Client: The target is a SnoaL-like domain-containing protein from Massilia.

Target sequence: MVYTHCLIDNKIRRTRIVVTTSTASKQIEVEVLDAFEALVEASKALDADRYFAYFDKEKFTGLSADGKAWQSIKNLEDVIGPGFAAVDKIVSLEFYNVKVTVINQATAILVNEFKQTILLKDKSLVKQAGGGTQVWSRCEDAWKLVSISASDASERGDVVF

Starting nanobody, numbered sequentially along the chain: QVQLVESGGGLVQAGGSLRLSCAASGFTFIIIMMHWYRQAPGKEREWVAAIEPVGGGTHYADSVKGRFTISRDNAKNTVYLQMNSLKPEDTAVYYCNVDAFFLLISGADYWGQGTQVTVSA

The predicted pose of the binder on its target:
Amino acid sequence: MVYTHCLIDNKIRRTRIVVTTSTASKQIEVEVLDAFEALVEASKALDADRYFAYFDKEKFTGLSADGKAWQSIKNLEDVIGPGFAAVDKIVSLEFYNVKVTVINQATAILVNEFKQTILLKDKSLVKQAGGGTQVWSRCEDAWKLVSISASDASERGDVVF
Amino acid sequence: QVQLVESGGGLVQAGGSLRLSCAASGFTFIIIMMHWYRQAPGKEREWVAAIEPVGGGTHYADSVKGRFTISRDNAKNTVYLQMNSLKPEDTAVYYCNVDAFFLLISGADYWGQGTQVTVSA
Repeated sequence: MVYTHCLIDNKIRRTRIVVTTSTASKQIEVEVLDAFEALVEASKALDADRYFAYFDKEKFTGLSADGKAWQSIKNLEDVIGPGFAAVDKIVSLEFYNVKVTVINQATAILVNEFKQTILLKDKSLVKQAGGGTQVWSRCEDAWKLVSISASDASERGDVVF
Repeated sequence: QVQLVESGGGLVQAGGSLRLSCAASGFTFIIIMMHWYRQAPGKEREWVAAIEPVGGGTHYADSVKGRFTISRDNAKNTVYLQMNSLKPEDTAVYYCNVDAFFLLISGADYWGQGTQVTVSA
């Protein structure tokens, strides 16, 4: 099966009015934040298999921090594997200014800023800051990340670690 | 701000040797690969060699295997390219490049300004 059906309700043909409430939108926001938090925990564990479990590998696209378009999950895999292998441990990782915008029952956008301090296996410390936009899509009752666009905070002289 | 500063270029006779250096500073990124590239006038930039920061694995283009050696001094955050048995076709601007990793998002690559190597017959 090349394509999994996501949130298609053919019962709409029976003229049913579906009212989307603020409670339904809040529930989606919570679900996306929970998925994002789980992805962050997989990153902290340096567990690439667990990390990629939160991605839609067939639909994934993105932008690298230097503005190159990524046509597939392969581009991300080529960075994450070596990247996790270079890290000894994550000393600190903070996300802030996190906002989820619910687009519909199956789509949400998450924006964030982050800063982190990382100890590399060669014993050097690296301090990084940036931000990103994530597109999350629900397929078969699981939220999967379908796109990431990232940016480096090098233009912001006000980042304090 | 990340800075990559190449040095060691110059004019050398065919059969000679040069050692290029690339000093890296200001990293706000996790470096996952360091490369040398070169570009001759009127030609596309071509990959020359790479070194993995962990484990020290080295990789070379076929055109330079056996003549060029890439190495790294982790204490100085410096990558070297030892170029032996130089040929006129090695004449080019040589660029240092690093691939960087961001934890949850992606990578970026950074380039030095280049150092000229000229090999005379």

Consultant: All structures and binding effects here come from prediction, not measurement.

Client: The first mutant combines G55I in CDR2 with L104M in CDR3. The starting nanobody has no reliable pose, so their original contacts are unknown. Is this a gain or a loss for binding?

Consultant: A predicted gain, so this becomes the parent sequence. M104 lies against target V40, S43, L93 and F95, with a backbone hydrogen bond to target Y51, while I55 only grazes target A85. Flexible methionine plausibly suits that largely hydrophobic patch, but either mutation could be responsible.

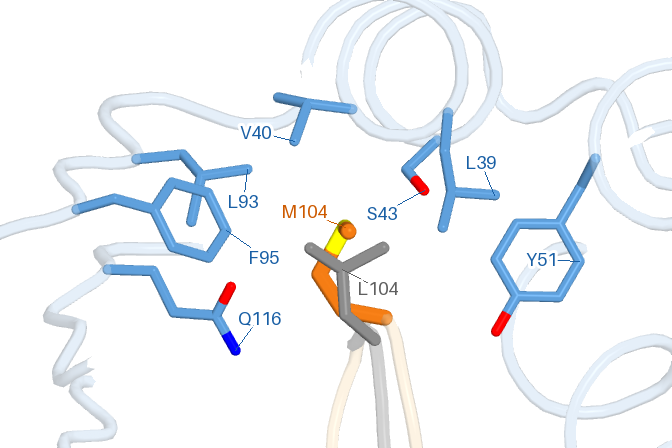
L104M near target V40, S43, Y51, L93 and F95, with the old side chain gray, the new one orange and target residues blue. Here and below, any dashes link polar atoms that lie close in one sampled model; a bond that most other predictions lack is treated as absent in the text.

Client: D99 in CDR3 has no consistent target contact. How does binding shift, if at all, with D99L?

Consultant: It shifts upward in the prediction, and L99 joins the parent sequence. It rests against target V79, although binder A108 loses contact with target D66. Leucine probably suits a valine neighbor better than a charged aspartate does.

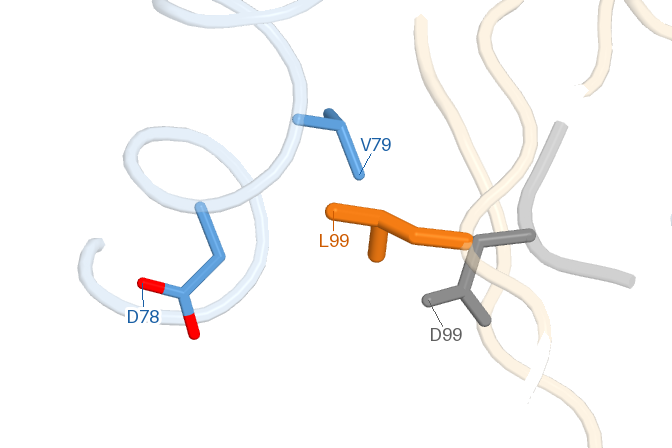
D99L beside target D78 and V79.

Client: I105 in CDR3 sits against target F114 and A150. Should I expect I105G to leave binding intact, or change it?

Consultant: Expect it roughly intact; the parent sequence keeps I105. Glycine gives up that packing but makes a backbone hydrogen bond to target Y51, and binder I30 and F101 reach target Q128. These gains may offset the losses.

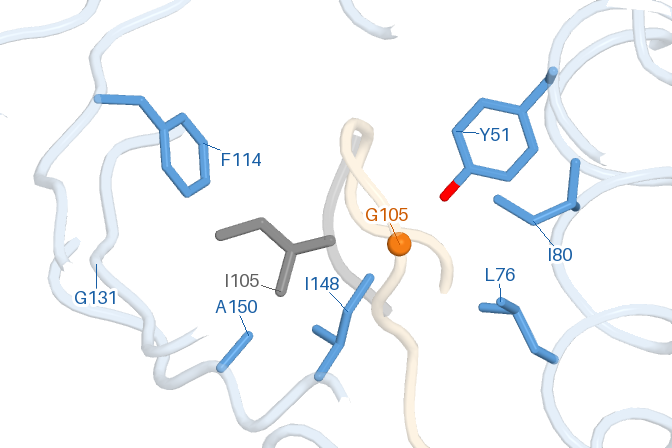
I105G with target Y51, F114 and A150.

Client: P53 in CDR2 has no lasting contact, while F102 in CDR3 lies against target F114, Q128 and D152. Is binding better after P53V with F102N?

Consultant: Better, yes, as modelled, and both carry forward. N102 hydrogen-bonds to target Q116, and binder M104 now reaches target F114. A small amide may fit this partly polar spot better than a ring. V53 still makes no regular contact, but could influence loop shape, so the credit stays unassigned.

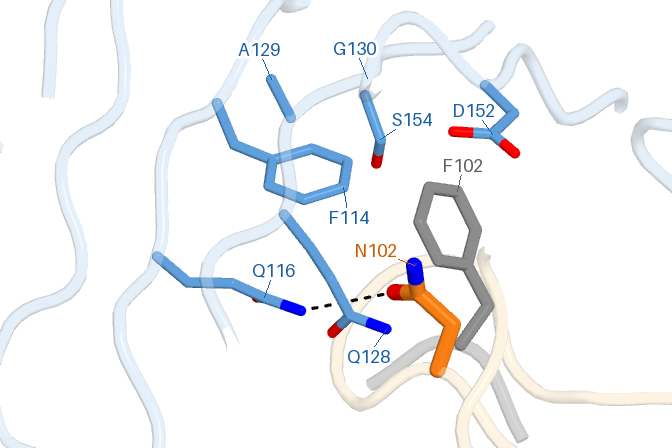
F102N among target F114, Q116, Q128 and D152.

Client: D109 in CDR3 has a backbone hydrogen bond to target K68. Classify the effect of D109E on binding as increased, decreased or unchanged.

Consultant: Essentially unchanged, by prediction, so D109 stays. E109 only brushes K68, while binder L103 gains contact with target Q116. That hydrogen bond appears dispensable here.

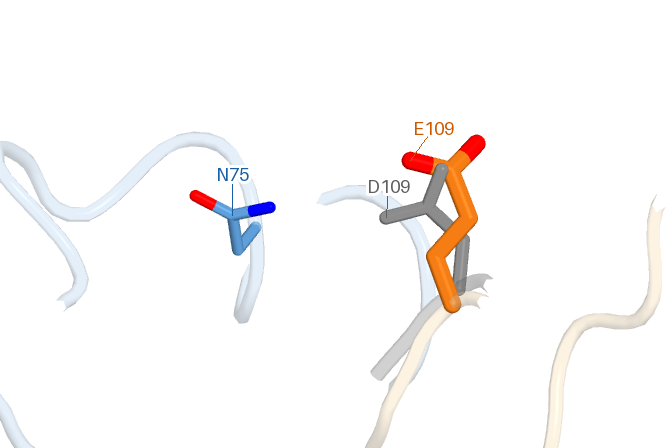
D109E with target N75.

Client: In CDR3, F101 contacts target G83 and F84, and I105 contacts target F114, A150 and D152. Will the target be bound less tightly after F101R with I105V?

Consultant: Yes, far less tightly in the prediction, with no dependable pose. Both are dropped. Since position 105 tolerated glycine earlier, I suspect arginine's charge on a nonpolar surface, though neither mutation appears alone.

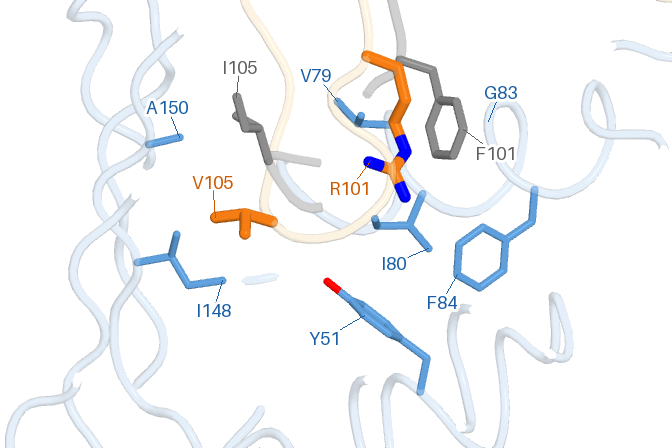
F101R and I105V with target I80, G83, F84 and A150.

Client: Binder I55 now rests on target A85 and A86, and N102 bonds to target Q116. Is I55D with N102F a gain or a loss?

Consultant: A large predicted loss; the parent sequence stands. D55 has no stable contact, and F102 trades the hydrogen bond for packing on target A65, F114, Q128, S151 and D152. Aspartate probably suits the alanines poorly, and the lost bond may matter too; their shares cannot be separated.

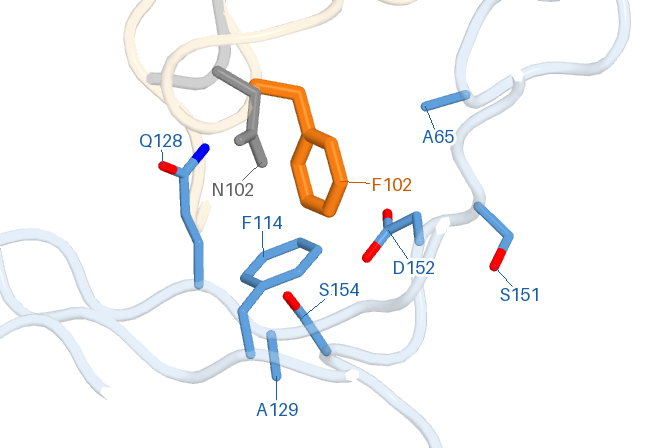
N102F among target A65, F114, Q128, S151 and D152.

Client: S106 in CDR3 sits against target L76. Which way does binding shift, if at all, with S106G?

Consultant: Upward, as computed, and G106 enters the parent sequence. It only skims target L76, V79 and I80, so added packing does not explain this. Glycine may remove a hydroxyl from hydrophobic surroundings or let the loop bend more comfortably.

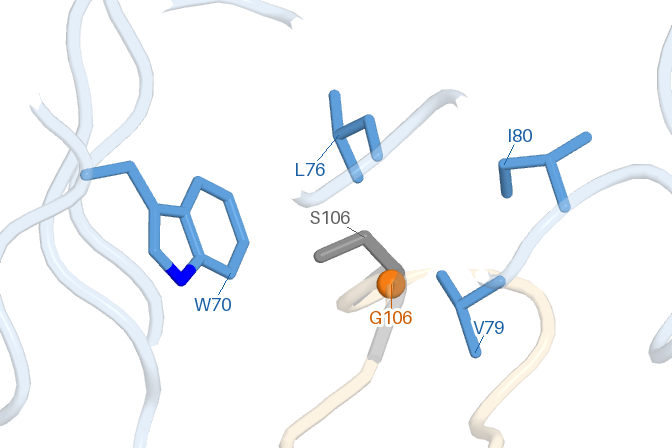
S106G near target L76, V79 and I80.

Client: Y110 in CDR3 lies against target D66 and hydrogen-bonds to it. Should Y110K leave binding intact, or change it?

Consultant: The prediction leaves it about intact, so Y110 remains. K110 forms a salt bridge with D66 but also approaches the positive target K68. Attraction and repulsion may roughly cancel.

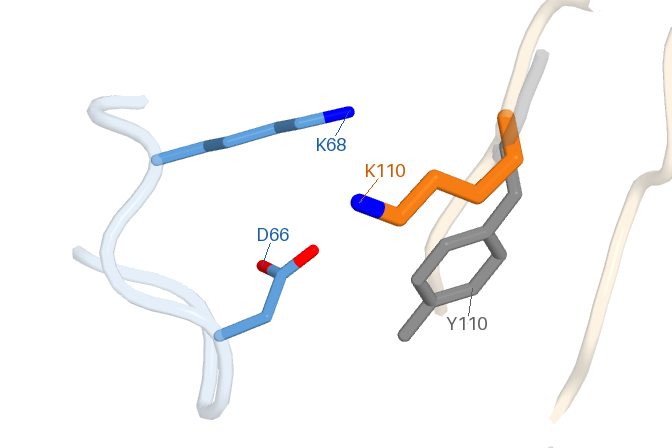
Y110K beside target D66 and K68.

Client: Binder N102 has its hydrogen bond to target Q116. Is binding better after N102R, or not?

Consultant: Not better; it is predicted to be worse, and N102 stays. R102 lies along target F114 and Q128, bonds to the backbone of S151 and forms a salt bridge with D152. However, the Q116 bond disappears, as do binder F29's and I105's contacts with D152 and M104's with F114. The long side chain seems to disturb its neighbors.

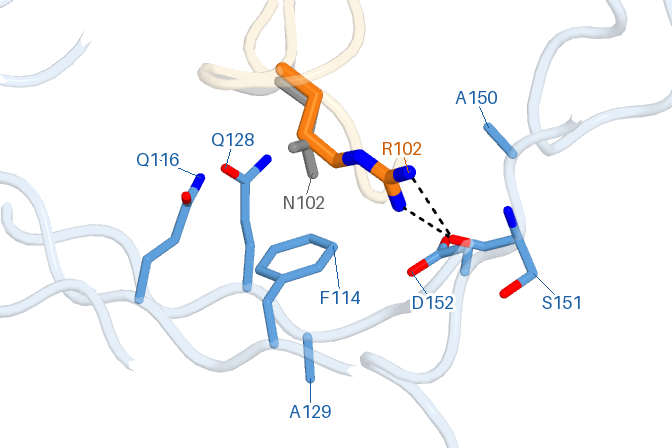
N102R among target F114, Q116, Q128, S151 and D152.

Client: In CDR3, G107 lightly touches target W70 and V79, and D109 has its backbone bond to target K68. Classify binding after G107T with D109Y.

Consultant: Sharply decreased in the model, so neither is kept. T107 presses against W70 and V79, while Y109 loses the bond and just grazes target D66. D109E shed that bond harmlessly, so I suspect lost glycine flexibility, lost negative charge or tyrosine's bulk.

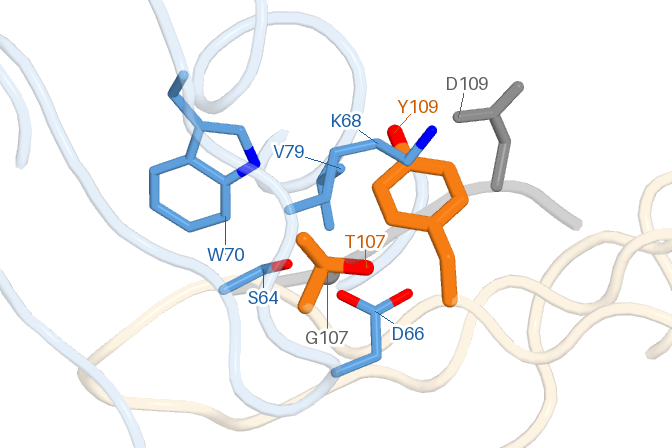
G107T and D109Y with target D66, K68, W70 and V79.

Client: L103 in CDR3 nestles among target S43, F84, I90 and I118. Will the target be bound less tightly after L103V?

Consultant: Yes, less tightly, by prediction, so L103 stays. Of those partners, V103 keeps only I118. Valine is probably too short to fill this mostly hydrophobic pocket.

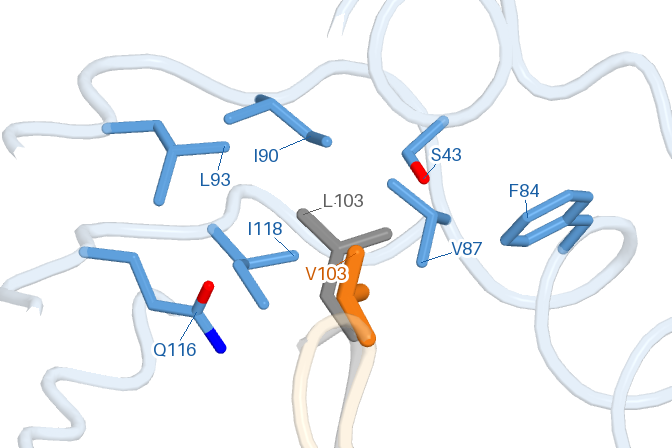
L103V among target S43, F84, I90 and I118.

Client: V54 in CDR2 contacts target A86, L120, K121 and D122, and binder L103 occupies that pocket. Is V54T with L103A a gain or a loss?

Consultant: A large predicted loss, and both are discarded. T54 keeps its partners except K121, whereas A103 makes only glancing contacts with target Y51, I80, Q116 and Q128. An emptied pocket would fit the valine result, though threonine's polarity may contribute.

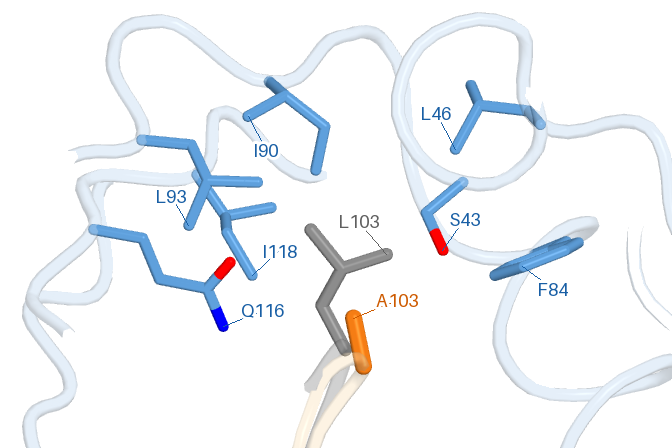
L103A with target S43, F84, I90, Q116 and I118.

Client: I32 in CDR1 rests on target P82 and G83. How does binding shift, if at all, with I32V?

Consultant: The predicted shift is upward, and V32 joins the parent sequence. It keeps both contacts, and binder M33 now reaches P82, though binder T28 loses target S154. The smaller side chain may let the loop settle closer to this helix.

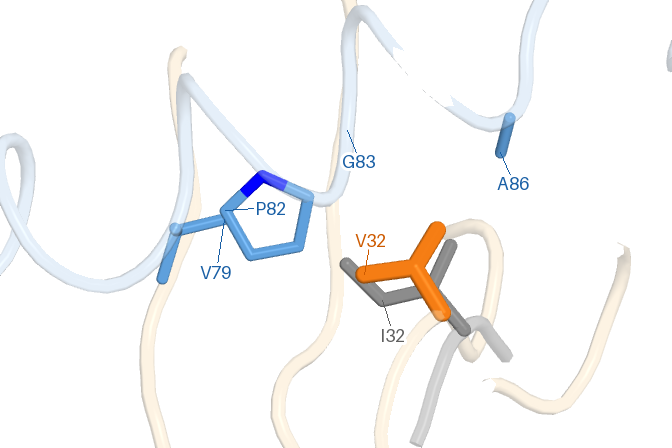
I32V beside target P82 and G83.

Client: Binder G106 skims target L76, V79 and I80. Should I expect G106E to leave binding intact, or change it?

Consultant: Expect a change, much for the worse; G106 stays. E106 only brushes L76. A larger, charged side chain probably fits this hydrophobic spot badly, consistent with glycine also outperforming serine.

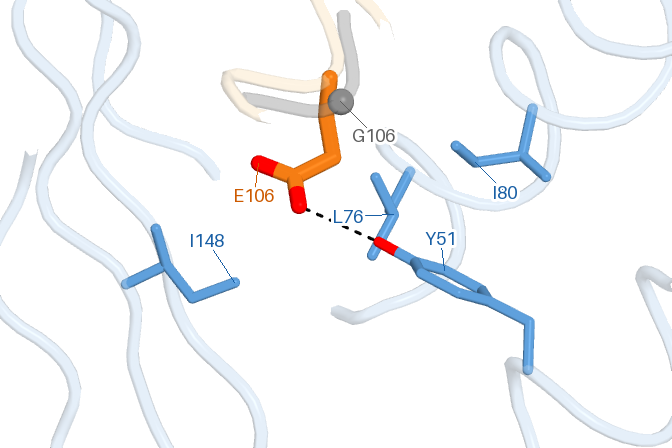
G106E near target L76 and I80.

Client: Which design is best overall?

Consultant: The parent sequence carrying I32V, P53V, G55I, D99L, F102N, L104M and S106G. It has a confidently modelled interface and is predicted to bind far better than the start.

Final sequence: QVQLVESGGGLVQAGGSLRLSCAASGFTFIIVMMHWYRQAPGKEREWVAAIEVVIGGTHYADSVKGRFTISRDNAKNTVYLQMNSLKPEDTAVYYCNVLAFNLMIGGADYWGQGTQVTVSA

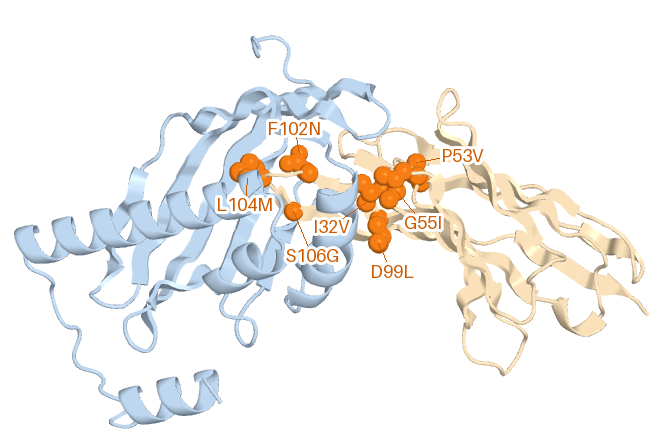
The final complex, with the target pale blue, the binder pale orange and side chains that differ from the start as orange spheres.

Client: What does this target want from a binder?

Consultant: The predictions favor a largely hydrophobic CDR3: L99 on target V79, F101 on target V79, I80, G83 and F84, and L103 filling the pocket by target F84, I90 and I118. M104 covers target L93, F95 and F114, though its contribution is never isolated. Position 102 favors a small amide that bonds to target Q116, and 106 favors glycine. In CDR1, valine at 32 suits target P82 and G83, while CDR2's V54 and I55 add nonpolar contact around target L120 and K121.

Binder positions 105, 109 and 110 tolerate glycine, glutamate and lysine respectively, without improvement. The predictions argue against shortening L103, arginine at 102, and charge at 99 or 106. Charge at 55 or 101, threonine at 54 or 107 and tyrosine at 109 also look risky, though that evidence comes only from paired mutations.